Nanobody design against a Cryptosporidium GSKIP domain-containing protein

The site on this GSKIP domain-containing protein from Cryptosporidium is a largely helical surface where aromatic and aliphatic side chains lie among charges of both signs. A binder has to cover the greasy parts without stranding a charged or hydrogen-bonding group away from water. All structures and outcomes here came from a model's predictions, and none was measured in the lab.

Target sequence: MKELVNIVEVLKTDYTDIVKDVKIIQETHNYINLIAYIKRDDCIEKFVLTLDSRGFKILKGKLDNLEGEIYESIESLLQTITPNNWIKYIEDFLRKIVN

Starting nanobody (VHH, 121 residues): QVQLVESGGGLVQAGGSLRLSCTASGYTSSINVMAWYRQAPGKERELVAAIFSNGRALYADSVKGRFTISRDNTKNTVSLQMDSLKPEDTAVYYCNALIFRGPRKGFENFWGQGTQVTVSS

In silico complex, binder last:
Amino acid sequence: MKELVNIVEVLKTDYTDIVKDVKIIQETHNYINLIAYIKRDDCIEKFVLTLDSRGFKILKGKLDNLEGEIYESIESLLQTITPNNWIKYIEDFLRKIVN
Amino acid sequence: QVQLVESGGGLVQAGGSLRLSCTASGYTSSINVMAWYRQAPGKERELVAAIFSNGRALYADSVKGRFTISRDNTKNTVSLQMDSLKPEDTAVYYCNALIFRGPRKGFENFWGQGTQVTVSS
């Protein structure tokens, strides 16, 4: 339970350039249903998501053929939902880091 | 959890070509970026080319039009085709795989051992 809530908090707070808002609809011991408002190109789009111990599922949104897919991380979820903004975010972050 | 094995380095004359290859093993589905870096003696390590999981590629200005990065997701292999080589391309070339862990943790880096590329005049 704390683990899932912490994941939702990270989604809400750590990717604010891409994820504009997150609202919890329902919270149980085993899963959280939530709405995420995610920037896709120049538009903010609404996604209804379920989060459980396996990861995220997209229940409702503009992505037609991803029904049943499990995204084990926030990063894999955002890469799928908003690939152009995700690539730009990763490129910008990479340019800032010397390894 | 990610291991990188490089091949393809060597000695080549200016104007020649080499193809570097790097195969990733372990938990490769979470790799966000694969890249080639190089380090010449007395210089800092620099990005040469990077390729994202969706096939988008970036190149350093000094290699654009001469180098091509490619990725085979079925074999988890990244390659660097190096054409029109110049003596200034002489360096140790490193394969790199990045897993993004979020803005607080940044990238987790995995590196190969490096392969020497020497371009003679």

Residues are numbered sequentially along each chain, not by an antibody scheme. Each round's changes were made to the best design so far, called the current lead, and judged against it.

Round 1. F107->L, in the binder's CDR3, gave a poorer predicted binder and was dropped. The change traded an aromatic ring for a smaller branched side chain. The model could not place either the starting design or the variant reliably on the target, so no contact explained the decline.

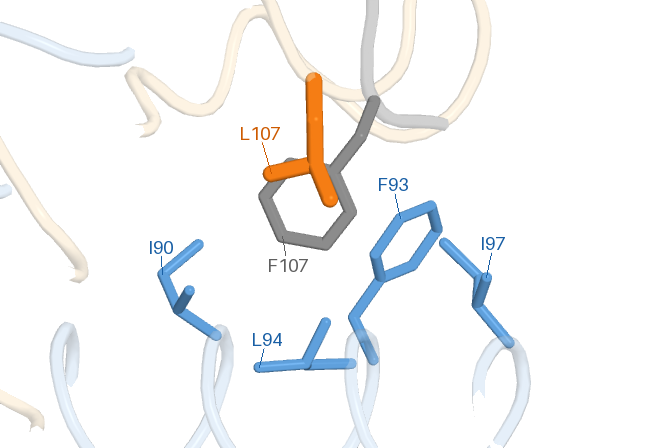
Binder change F107->L near target I90, F93, L94 and I97, with the old side chain in gray, the new one in orange and target residues in blue. Dashes in these pictures mark polar contacts in a single prediction; a bond that most other predictions lack is treated as absent in the text.

Round 2. With F107->V and N109->T together in CDR3, the design was about as likely to bind, by the model, as the current lead. Both new side chains were small and beta-branched. The binding mode remained uncertain, and the pair was not kept.

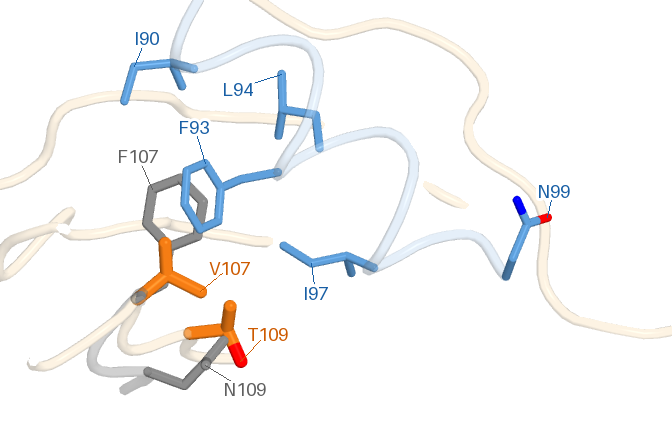
F107->V and N109->T, with target I90, F93, L94, I97 and N99.

Round 3. F100->P with F107->E left predicted binding roughly unchanged. CDR3 exchanged two aromatic rings for a rigid proline and an acid. With neither design convincingly docked, the tie said little about whether the rings mattered, and the starting design stayed the current lead.

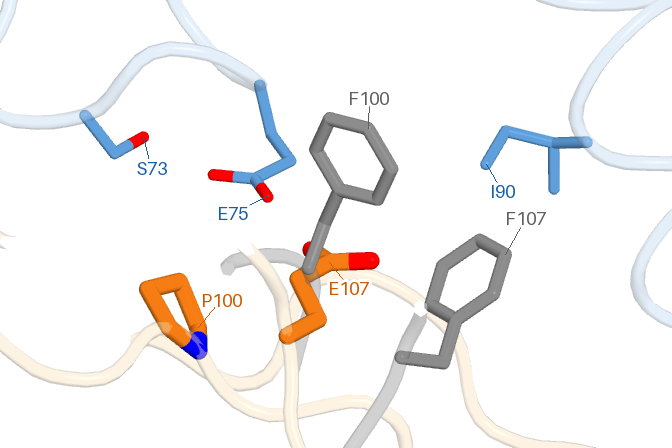
F100->P and F107->E in superimposed designs, with target S73, E75 and I90.

Round 4. The pair F100->V and G106->F made neither a better nor a poorer predicted binder. In effect it moved a phenyl ring along CDR3, at the cost of a flexible glycine. No dependable pose emerged, and both changes were set aside.

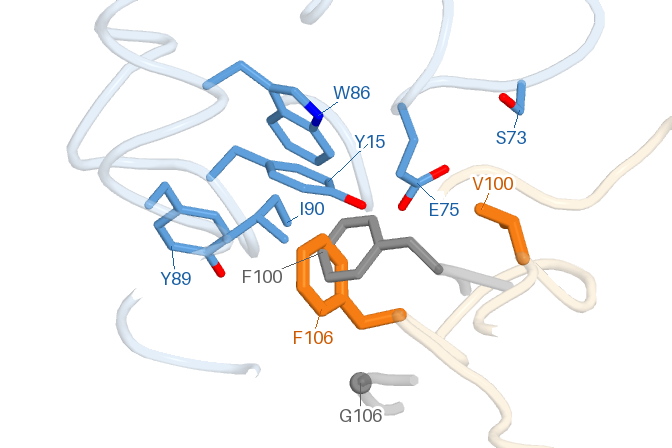
F100->V and G106->F in superimposed designs, with target Y15, E75, W86, Y89 and I90.

Round 5. R104->H made no real difference to predicted binding and was not carried forward. A long, positive CDR3 side chain became a shorter, mostly neutral ring, but there was still no trustworthy interface in which to compare them.

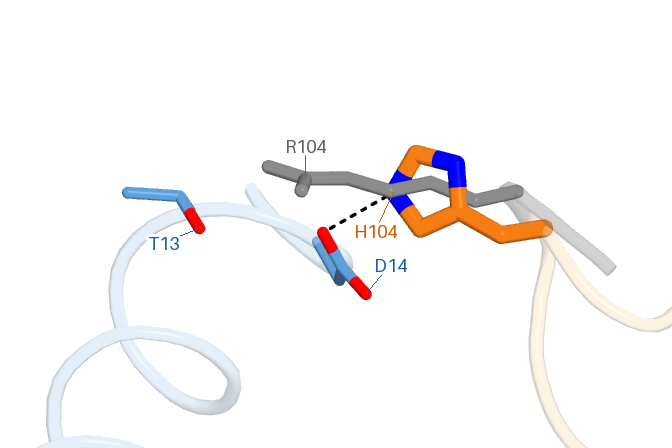
R104->H, with target T13 and D14.

Round 6. Combining V33->I in CDR1 with F100->A in CDR3 produced a comparable predicted binder. One side chain grew by a carbon and the other lost its ring. The nanobody's position stayed unresolved, and the current lead stood.

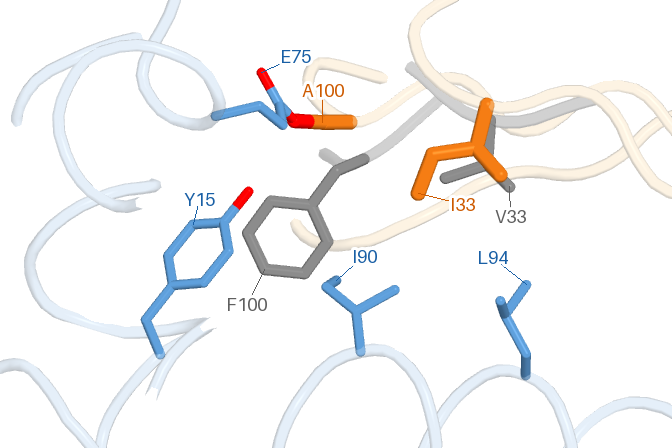
V33->I and F100->A in superimposed designs, with target Y15, E75, I90 and L94.

Round 7. After F52->I in CDR2, the nanobody was no more or less likely to bind, by the model. The position remained hydrophobic but lost its flat aromatic face. Again no contacts could be assigned with confidence, and F52 was retained.

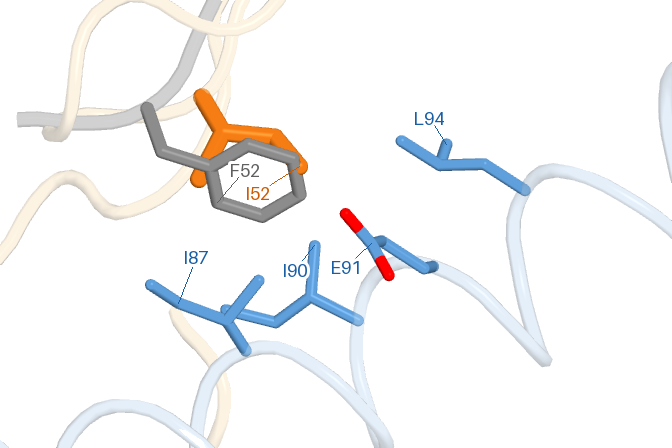
F52->I, with target I87, I90, E91 and L94.

Round 8. N32->D in CDR1 and N109->D in CDR3 gave a better predicted binder, which became the current lead. The model now settled on a pose, in which binder D32 formed a hydrogen bond with target W86 and binder D109 made no lasting contact. A carboxylate is a good acceptor for a tryptophan's ring NH, which made D32 the more obvious contributor, though neither change was tested alone.

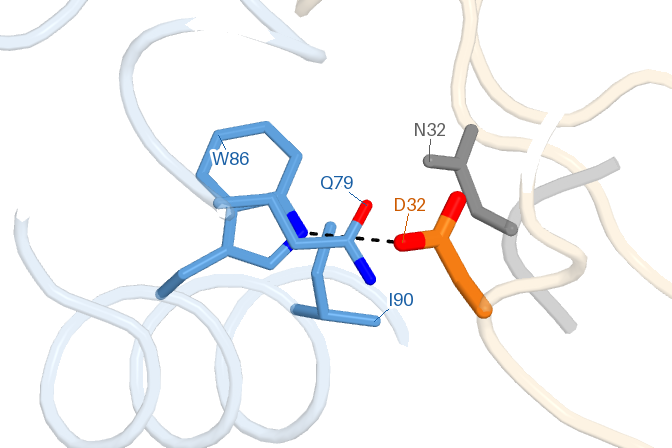
N32->D, with target Q79, W86 and I90.

Round 9. D32->T with R104->N made the design less likely to bind, by the model, and was discarded. In the current lead, binder D32 hydrogen-bonded to target W86, and binder R104 formed a salt bridge with target D14. The variant had no reliable pose. Threonine is a weaker acceptor than aspartate and asparagine cannot form a salt bridge, so either loss, or both, could have been responsible.

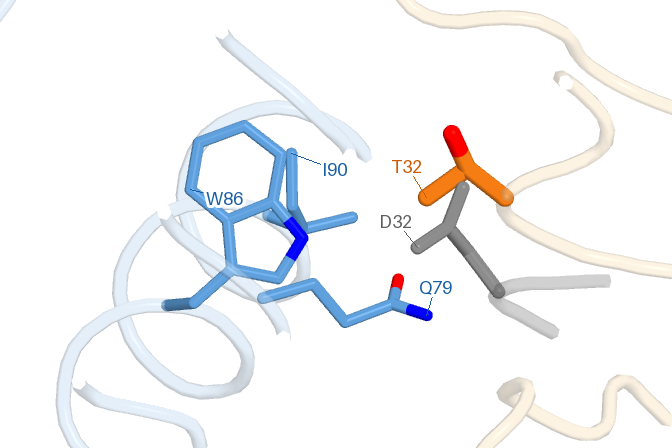
D32->T, with target Q79, W86 and I90.

Round 10. A single CDR2 change, N54->T, yielded a poorer predicted binder. Binder N54 had rested against target I87, and with threonine the model no longer docked the nanobody convincingly. Branching next to the backbone may have spoiled that fit or the shape of the loop, since asparagine adopts turn conformations that threonine disfavors. N54 stayed.

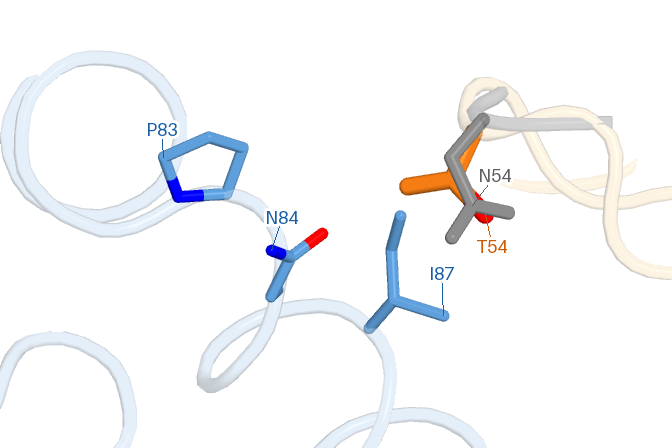
N54->T in superimposed designs, with target P83, N84 and I87.

Round 11. S30->T in CDR1 made the nanobody more likely to bind, by the model, and was carried forward. Binder S30 had hydrogen-bonded to target Q79, and T30 held the same partner through a backbone hydrogen bond. Threonine keeps the hydroxyl and adds a methyl group that may have steadied the loop, but such similar contacts did not fully explain the gain.

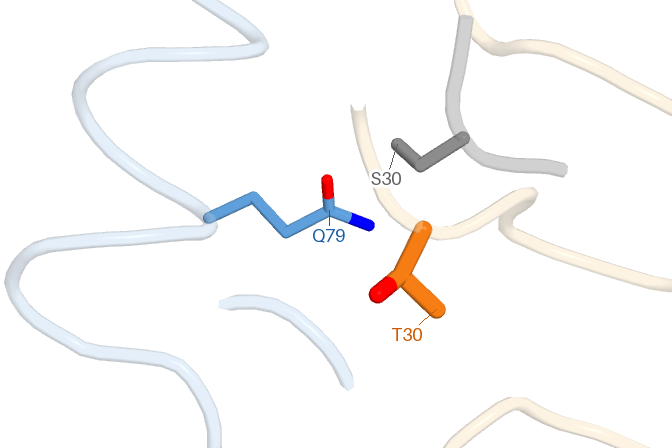
S30->T, with target Q79.

Round 12. L58->I in CDR2 gave an essentially equivalent predicted binder. Neither isomer made persistent contact with the target, so shifting the branch point had no evident effect on the interface. The current lead kept L58.

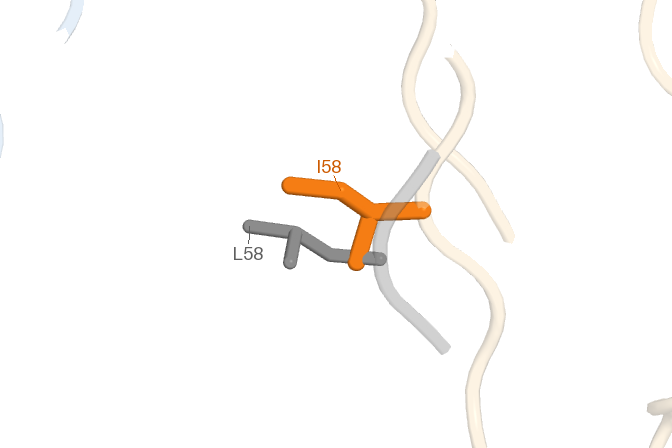
L58->I, with no target residue close enough to be drawn.

Round 13. Two CDR1 changes, D32->S and V33->I, resulted in a poorer predicted binder and were dropped. Binder D32 had hydrogen-bonded to target W86 and lain against I90, while binder V33 only grazed target L94. The variant's placement was uncertain. As in round 9, replacing the aspartate with a neutral hydroxyl side chain accompanied a decline, suggesting a role for the carboxylate, but each time a second change clouded the comparison.

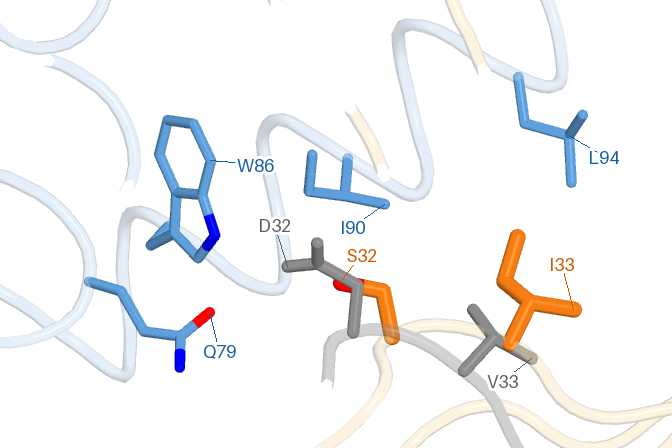
D32->S and V33->I, with target Q79, W86, I90 and L94.

Round 14. With F100->P and G102->P in CDR3, the design was less likely to bind, by the model. Binder F100 had nestled among target Y15, W86, Y89, I90 and F93, and binder G102 had brushed target Y15 and E75. The variant adopted a different pose, with P100 just reaching target E75 and P102 making no regular contact. Emptying that aromatic cluster was a plausible cause, as was stiffening the loop with two prolines. F100->P had been part of a tie in round 3, but there had been no defined interface to lose then. Neither proline was kept.

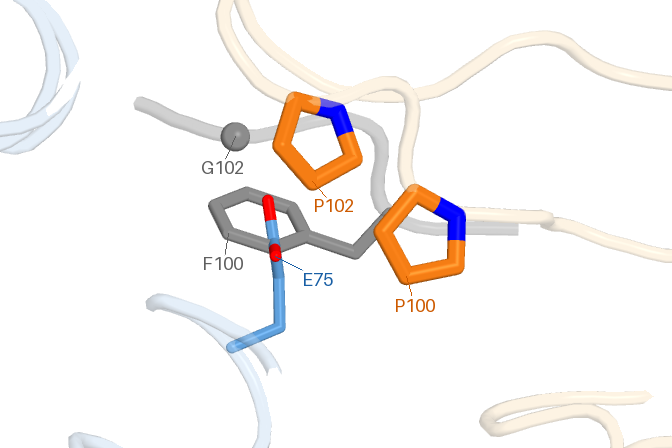
F100->P and G102->P in superimposed designs, with target E75.

Round 15. L58->I together with L98->A gave a far better predicted binder and a new current lead. Binder position 58, previously out of steady contact, now packed against target E91 and R95, presumably along their aliphatic stems. Three other binder residues gained packing: framework L47 on target V98, F52 on target I90 and R56 on target E91. In exchange, binder T30 lost its backbone hydrogen bond to target Q79, and binder D32 came off target I90. Binder position 98, at the base of CDR3, had no stable target contact as either leucine or alanine. Because L58->I alone had made no difference in round 12, the gain evidently needed L98->A, by itself or in combination. Removing bulk there may have let the loops reseat and brought CDR2 closer to the target.

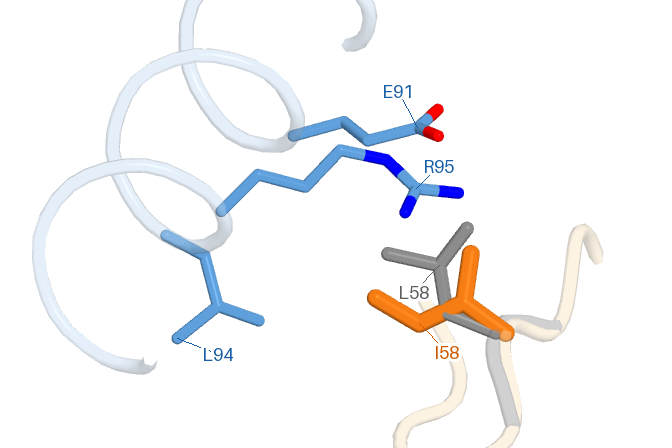
L58->I in superimposed designs, with target E91, L94 and R95.

Round 16. V33->F in CDR1 with K105->S in CDR3 left the design about as likely to bind, by the model. Binder V33 had only skimmed target I90 and L94, whereas F33 packed against both, and binder D32 regained its contact with I90. Position 105 stayed clear of the target with either side chain. The extra packing brought no net benefit, for reasons the contacts did not reveal, and the pair was not adopted.

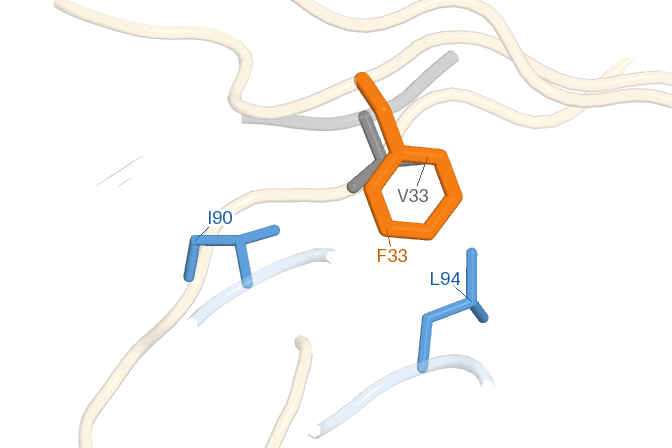
V33->F, with target I90 and L94.

Round 17. R56->K in CDR2 and G102->M in CDR3 produced a much poorer predicted binder. Binder R56 had packed against target E91 and formed a salt bridge with it, despite the like charge of target R95 nearby. Binder G102 had lightly touched target Y15 and E75. The variant could not be placed with confidence. Lysine preserves the charge but lacks arginine's flat, multi-donor head, and methionine adds bulk where glycine had none, so either could have disturbed the fit. The current lead stood.

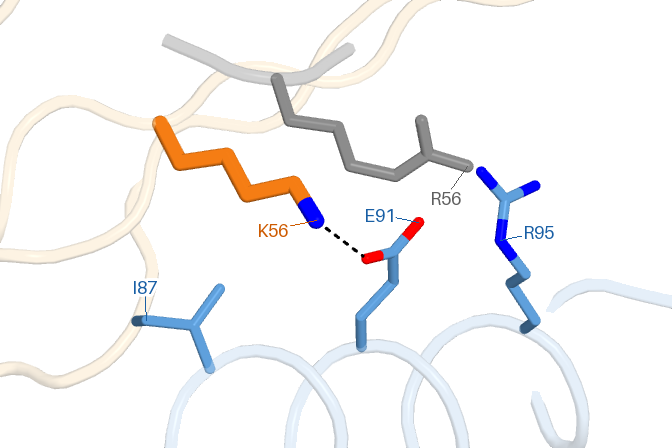
R56->K, with target I87, E91 and R95.

Round 18. V33->W on its own made the nanobody far less likely to bind, by the model, and was rejected. Valine's slight contact with target I90 and L94 gave way to a complex with no dependable pose. Since phenylalanine had been accommodated in round 16, albeit alongside another change, the larger indole probably exceeded the space available.

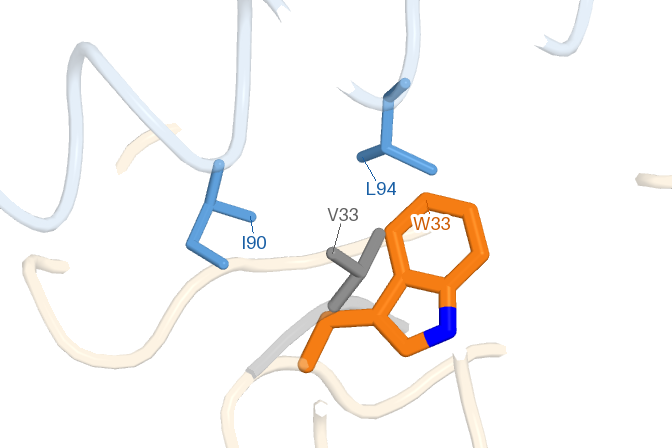
V33->W, with target I90 and L94.

Round 19. Serine at two positions, R56->S and G102->S, gave a much poorer predicted binder that was not kept. The model again failed to settle on a pose. Serine is too short to reproduce binder R56's packing on target E91 and has no charge for the salt bridge. At binder position 102, beside target Y15 and E75, even a small side chain might have blocked a conformation open to glycine. As in round 17, the two effects could not be separated.

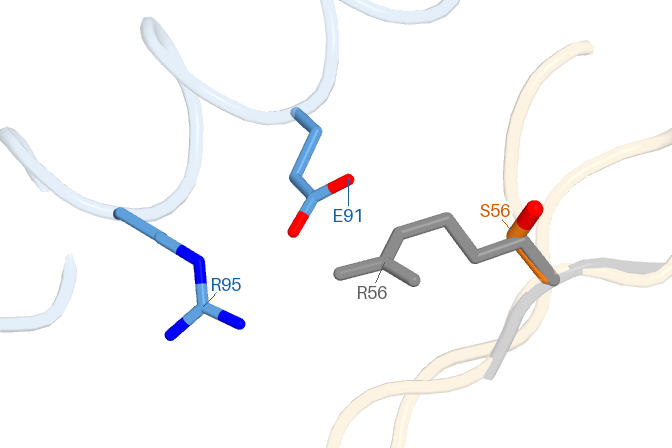
R56->S in superimposed designs, with target E91 and R95.

The best design overall was the one from round 15, carrying S30->T, N32->D, L58->I, L98->A and N109->D. It was a far better predicted binder than the starting nanobody, and the model was moderately confident of its interface.

Final sequence: QVQLVESGGGLVQAGGSLRLSCTASGYTSTIDVMAWYRQAPGKERELVAAIFSNGRAIYADSVKGRFTISRDNTKNTVSLQMDSLKPEDTAVYYCNAAIFRGPRKGFEDFWGQGTQVTVSS

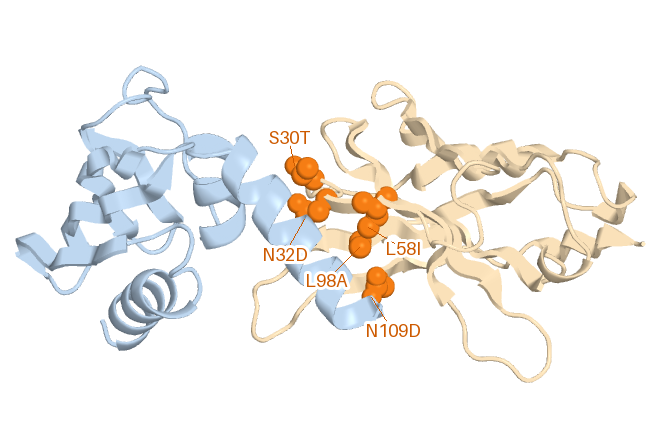
The final complex, with the target in pale blue, the binder in pale orange and the side chains that differ from the start as orange spheres.

Taken together, the predictions favored aromatic side chains over the target's hydrophobic face. Binder F100 sat among target Y15, W86, Y89, I90 and F93; binder F107 covered target I90, F93, L94 and I97; and binder F52 lay on target I87, I90, E91 and L94. These roles rested mainly on the modelled pose, as none of the rings was changed alone once a pose existed. Smaller binder side chains extended the packing, with L47 on target V98, I58 on target E91 and R95, N54 on target I87, T30 on target Q79 and P103 on target D14 and Y15.

Around that core, the model favored matched polar partners: aspartate at binder 32 for target W86, and arginines at binder 56 and 104 for target E91 and D14. It also preferred alanine at binder 98, at least when paired with I58. The predictions argued against tryptophan at binder 33, threonine at 54, prolines at both 100 and 102, paired changes that removed D32, and replacing R56 and G102 together.